Designing a minibinder against an AbiV family protein

A protein surface that mixes exposed hydrocarbon with charges of both signs poses two problems at once. A binder has to cover the nonpolar parts while offering partners to the polar groups that it takes away from water. The site considered here, on an AbiV family abortive infection protein from Pseudomonadaceae, was such a surface, built from helices, loops and a little strand. Nothing was measured: all structures and outcomes came from computational prediction.

Target sequence: MDRKEIARHVIKNSLEDIRAITILLDQKLEMQAISLIYAAIDRLAWLDAEKEESGSTEYKNWVDTFLFNGEVFNFNADDLWAARCGNIHTGAAESRDYRADRASVIYYHVNTASISNDKLLAMIDPIAIHIGVPVKKIRLVDHYWLAARFIDSVSRYEDYLLAADVGKLREVQAKSDRQLLFQAVE

Starting binder sequence: MRRRRSRREQFRDARNQFESSARQRRRLELFIKLTRELTDDLRRRGNRRNDDFYEDIFYDIWLFFRRR

The two are predicted to dock like this:
Amino acid sequence: MDRKEIARHVIKNSLEDIRAITILLDQKLEMQAISLIYAAIDRLAWLDAEKEESGSTEYKNWVDTFLFNGEVFNFNADDLWAARCGNIHTGAAESRDYRADRASVIYYHVNTASISNDKLLAMIDPIAIHIGVPVKKIRLVDHYWLAARFIDSVSRYEDYLLAADVGKLREVQAKSDRQLLFQAVE
Amino acid sequence: MRRRRSRREQFRDARNQFESSARQRRRLELFIKLTRELTDDLRRRGNRRNDDFYEDIFYDIWLFFRRR
Repeated sequence: MDRKEIARHVIKNSLEDIRAITILLDQKLEMQAISLIYAAIDRLAWLDAEKEESGSTEYKNWVDTFLFNGEVFNFNADDLWAARCGNIHTGAAESRDYRADRASVIYYHVNTASISNDKLLAMIDPIAIHIGVPVKKIRLVDHYWLAARFIDSVSRYEDYLLAADVGKLREVQAKSDRQLLFQAVE
Repeated sequence: MRRRRSRREQFRDARNQFESSARQRRRLELFIKLTRELTDDLRRRGNRRNDDFYEDIFYDIWLFFRRR
């Protein structure tokens, strides 16, 4: 396999995740799509990790590098990790990291493009009351913006793999091959 | 609490994200439409299960998305 074929093979499961995410969004299953985005990032962070196991550090590094791409947003990697943990374990908006004051609470919304910036910002106070979280600890994130951002992050990861040294590429490929073996047993 | 942000900074960051959201939503809606059309076309043809073939076509849709 040449480098392009290896990189494409490595992101194969991520492309299947993207396909599933688009189907869920088409069916208006936005929270399920968000959960799948979190799981997909987990898998990508694991693929890229320099060690066998991955955790919050590897997740946040992957997010900072590929999801955020050096840009600054309304929320940060700590907030996204906390939201991922709350989503996976309890389904609650509030997480352990929020309770320990290490992260803010992400509140997901669907922006229909009809909401002005002023109106969106005015919504923060009622949301704070509804979920019982101080205004300064709420970060508003659009479901569809996040999904599009994630899809673009897989493109950036593919480009990264195309430029990576051969040792890194072989390590990621070896981890990727272990993912496909589960599918081949059937 | 090293990541604390003022209410004004929080609103500025939210506003910046909002201004990009409409374009990203339109891109994503087109991507969803193309994905649905591919799935419907494959189903209409009564095709054999060829996961590699479907993956190749979806990869092309994804390449189209990244160029927009």

The 68-residue binder had an opening loop and two helices. Each mutant was made from, and compared with, the best design so far, called the template. Edits always refer to the binder.

The first mutant was S20E, in helix 1, where the serine only grazed target W145. It scored above the starting design and became the template. The glutamate hydrogen-bonded to W145 and formed a salt bridge with target R149. Its longer reach probably secured these partners, outweighing the nearby negative charge of target E71.

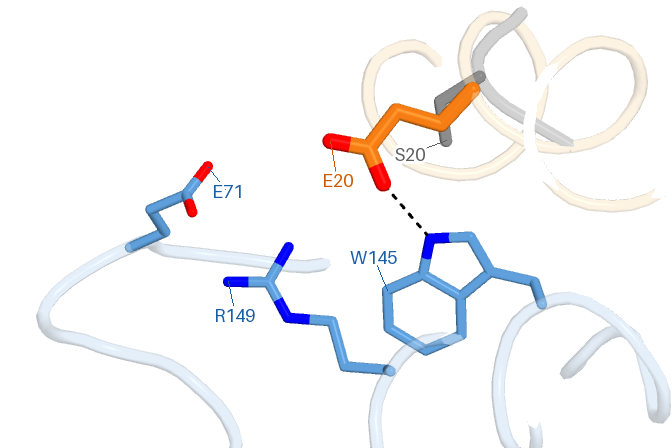
S20E beside target E71, W145 and R149, with the old side chain gray, the new one orange and target residues blue. Only one of the repeated predictions is pictured each time, with dashes for its possible hydrogen bonds; some don't hold up in repeat predictions, and the text doesn't count them.

R2Y changed a loop arginine that had no stable contact with the target. The mutant scored level with the template and was not kept. The tyrosine lay against target K137, a contact that apparently added little.

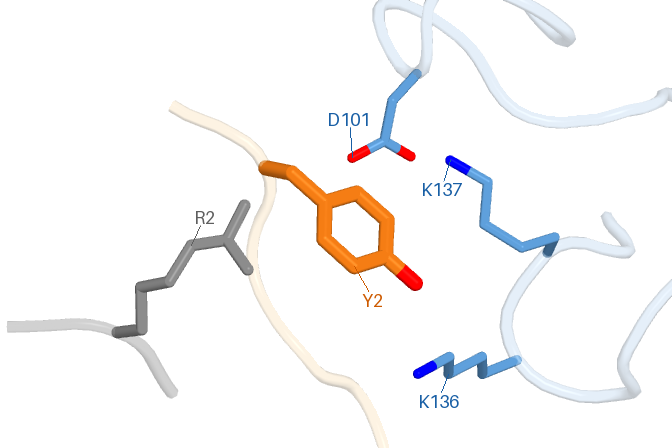
R2Y with target D101, K136 and K137, the old binder superimposed on the new pose.

R5W/D13L/Y59L altered three regions. Binder R5, in the loop, sat near the like charge of target R139, and D13, in helix 1, made a backbone hydrogen bond with target N74. Y59, in helix 2, touched target R8 and L15 and hydrogen-bonded to E158. The mutant underperformed in silico. W5 and L13 both rested on target N74, L59 kept only the R8 contact, and binder D56 lost its salt bridge to R8. Trading polar bonds for nonpolar contact may have hurt, but no single edit could be blamed.

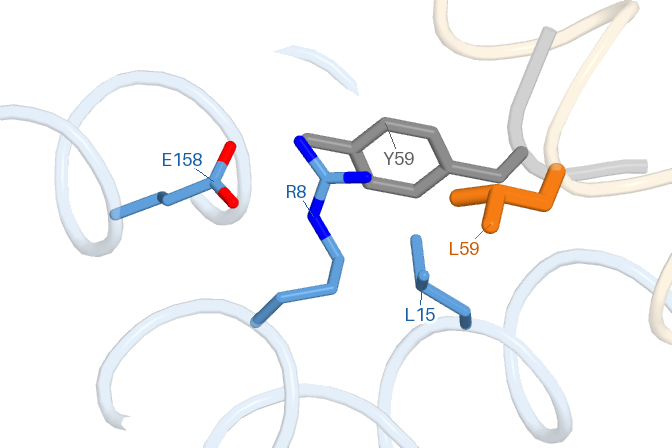
Y59L with target R8, L15 and E158.

N16R lengthened a helix 1 residue that brushed target V72 and F73. It scored about the same as the template and was set aside. The arginine donated a hydrogen bond to the V72 backbone, perhaps too exposed to water to count for much.

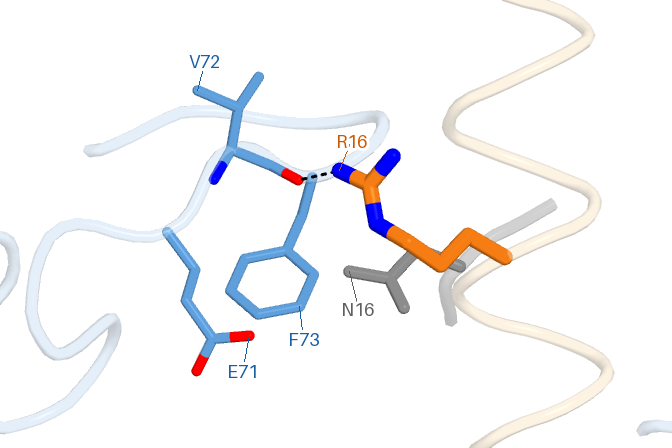
N16R with target E71, V72 and F73.

F11R put a charge in helix 1 where a phenylalanine lay against target N117 and L121. The result was a tie, and the template stood. The arginine found no lasting partner, suggesting that the ring had contributed little.

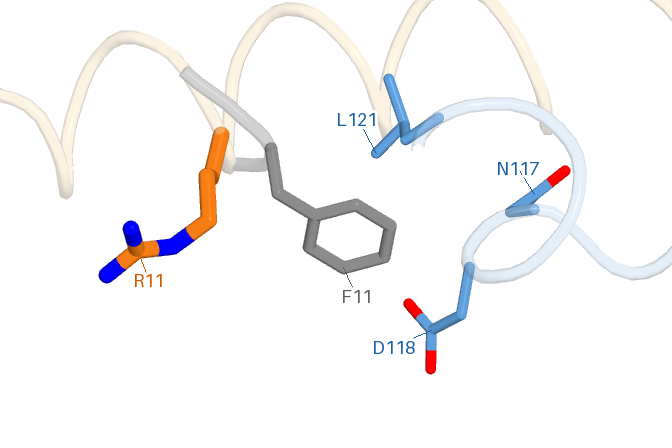
F11R with target N117, D118 and L121.

R27M replaced a helix 1 arginine that formed a salt bridge with target D152. This mutant scored far below the template. Methionine made no persistent contact, and binder F31 lost its packing against target I18 and T22. Although binder Q24 picked up a hydrogen bond to D152, a neutral donor seemed a poor substitute for an ion pair that may have held the helix in place.

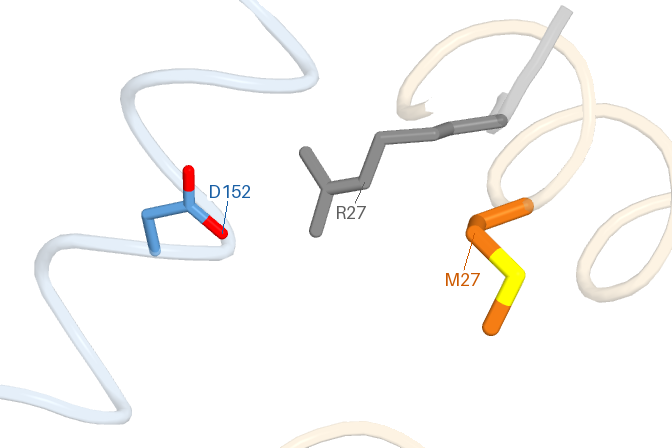
R27M with target D152.

F58Y added a hydroxyl to a helix 2 ring that sat against target L15, I18 and R19. The mutant underperformed the template in silico. Tyrosine hydrogen-bonded to the backbone of L15 and R19 but no longer touched I18, and binder F65 lost contact with target A148. The larger, more polar ring may have disturbed the seating of the helix.

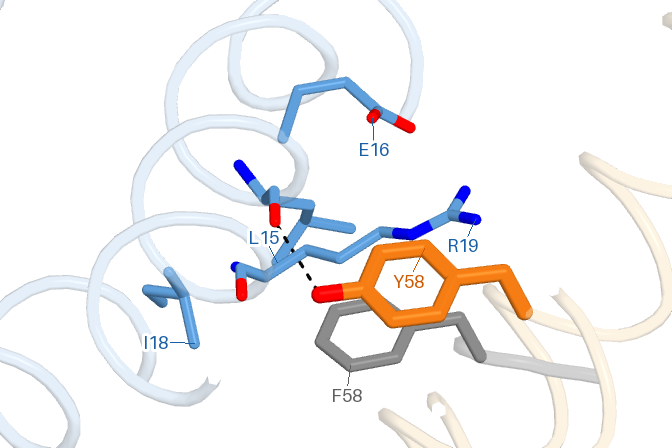
F58Y with target L15, E16, I18 and R19.

R36K exchanged one base for another in helix 1, at a salt bridge with target D26. It scored below the template. Lysine kept that bridge, while a distant one between binder R7 and target D125 disappeared. The local contacts did not explain the drop.

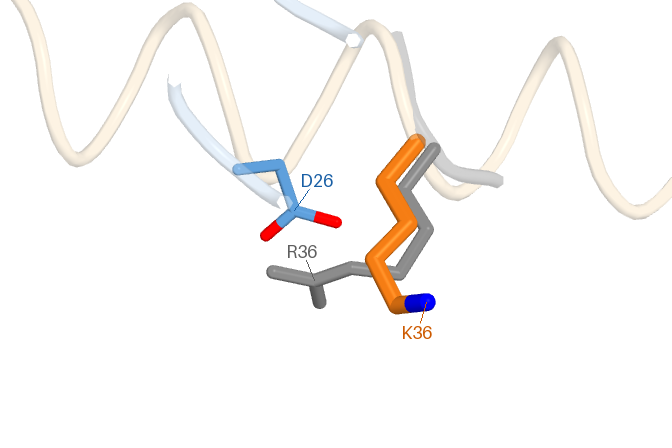
R36K with target D26.

F11M returned to the phenylalanine lying on target N117 and L121. The mutant matched the template and was not adopted. Methionine retained the L121 contact, and binder R15 gained a salt bridge with target D118. As with arginine, the position appeared tolerant.

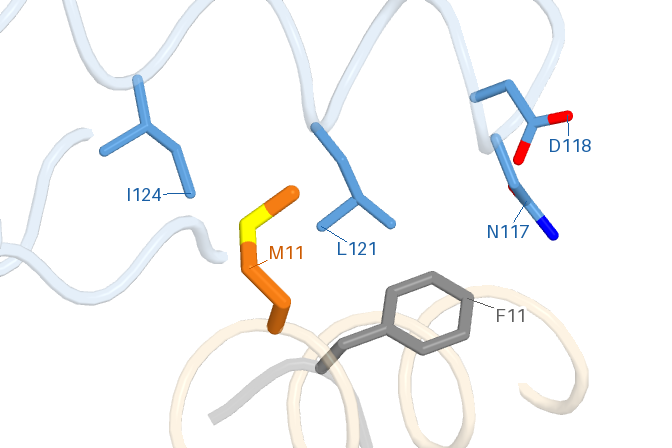
F11M with target N117, D118, L121 and I124.

R15K/Q24N/I32R combined three edits in helix 1. Binder R15 had no regular partner, Q24 touched target W145 and A148, and I32 lay against target T22 and D26. The mutant outperformed the template in silico, and all three edits were carried forward. K15 skimmed target I115, N117 and L120, while N24 settled on Y144 and A148. R32 packed along target T22, I23 and D26 and formed a salt bridge with D26. Arginine can cover a surface with its stem and pair a charge with its tip, which offered a plausible reason, though no edit was tested alone.

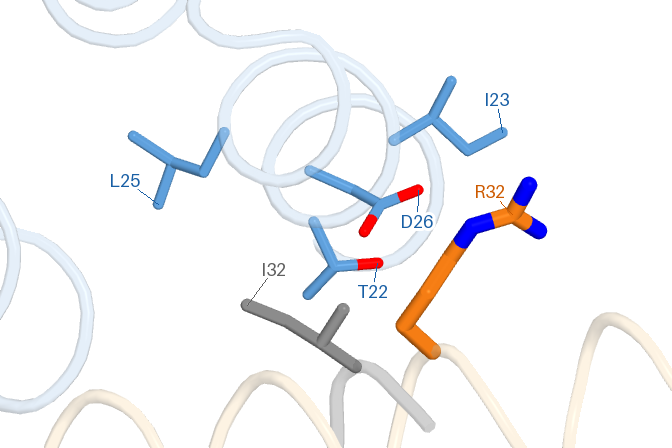
I32R with target T22, I23, L25 and D26.

F58L removed the helix 2 ring, which now touched target L15, E16 and R19. It scored above the template and replaced it. Leucine kept the L15 and E16 contacts and gave up R19, while binder R2, far away in the loop, came to rest on target K60 and D64. Taken with the tyrosine result, this suggested that a compact nonpolar side chain fitted best here.

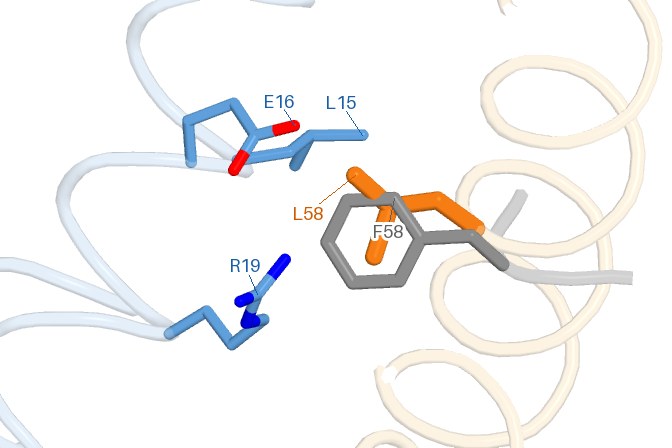
F58L with target L15, E16 and R19.

R2Y was then made on this template. Here the arginine lay against target K60, D64, N76 and A77, with salt bridges to D64 and D78. The mutant underperformed in silico. Tyrosine barely reached target K136, and binder R4 lost its salt bridge to target D79. The same edit had been neutral when R2 was unengaged, so its cost probably came from the ion pairs that the loop had since acquired.

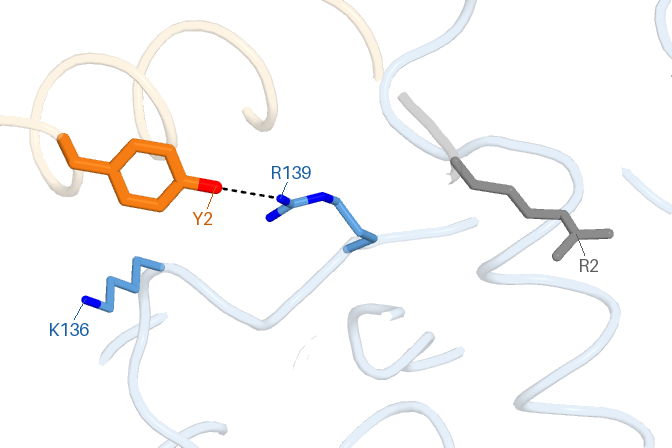
R2Y with target K136 and R139, the old binder superimposed on the new pose.

D56N neutralized a helix 2 aspartate that formed a salt bridge with target R8. It scored on a par with the template, which was retained. Asparagine still hydrogen-bonded to R8, and that apparently sufficed.

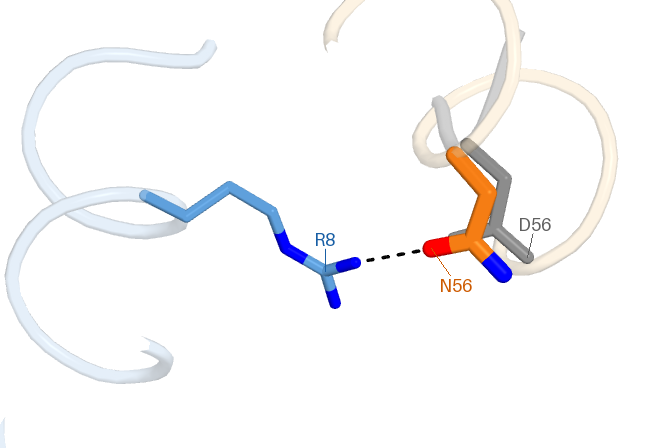
D56N with target R8.

Y54D replaced a helix 2 tyrosine that rested on target E16 and hydrogen-bonded to both E16 and R19. The mutant scored below the template. Aspartate held no steady contact, probably because it was too short to bridge the pair and shared the charge of E16.

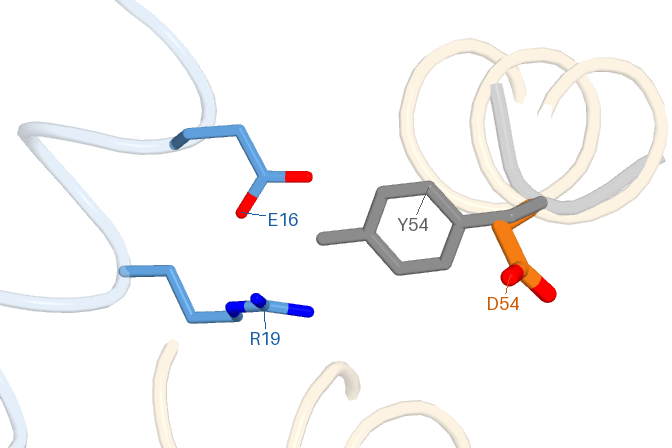
Y54D with target E16 and R19.

T35D introduced an acid in helix 1 where threonine touched target R19. The mutant neither outperformed nor underperformed in silico, and was not kept. Aspartate formed a salt bridge with R19, but binder F31 lost its contact with that arginine and Y54 lost its hydrogen bond to target E16. These changes may have canceled out.

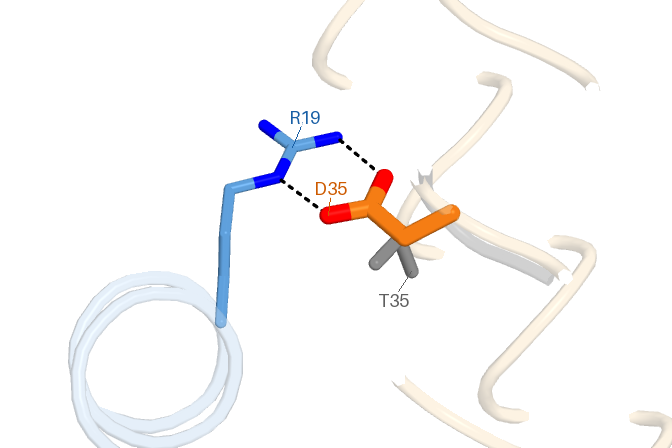
T35D with target R19.

The best design was therefore S20E/R15K/Q24N/I32R/F58L. It scored far above the start, and its interface was predicted with confidence.

Final binder sequence: MRRRRSRREQFRDAKNQFEESARNRRRLELFRKLTRELTDDLRRRGNRRNDDFYEDILYDIWLFFRRR

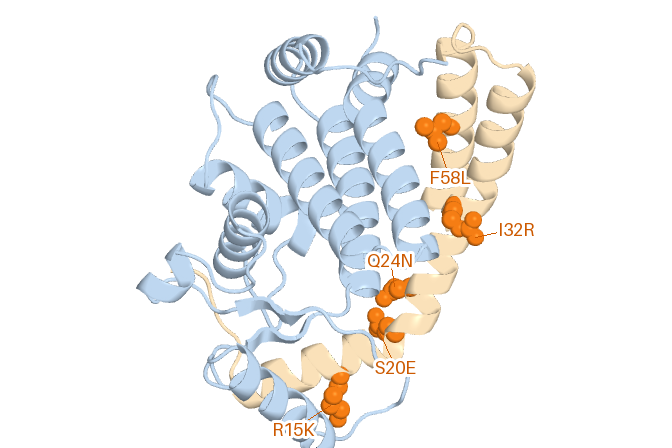
The whole final complex, with the target pale blue, the binder pale orange and side chains that differ from the start as orange spheres.

In the final model, binder L28, F31, L58, W62 and F65 covered a largely nonpolar patch including target L15, I18, T22 and I151, while binder F18 lay against target M123 and L140. Of these binder positions only 58 was varied, and the predictions favored leucine there over either aromatic ring.

Around that patch, the predictions favored long side chains with polar partners: above all arginine at binder position 27 for target D152, along with tyrosine at 54 for E16 and R19, and arginine at 2 once the loop reached D64 and D78. They also preferred arginine to lysine at 36 and glutamate to serine at 20, although neither residue showed a steady contact in the final model. Arginine at 32, facing target D26, had support only as part of a combined edit. Binder positions 11, 16, 35 and 56 tolerated the substitutions tried. The changes to avoid, by these predictions, were removing the charge at 27, shortening 54 to an acid and enlarging 58, and a new hydrogen bond or salt bridge was no guarantee of improvement.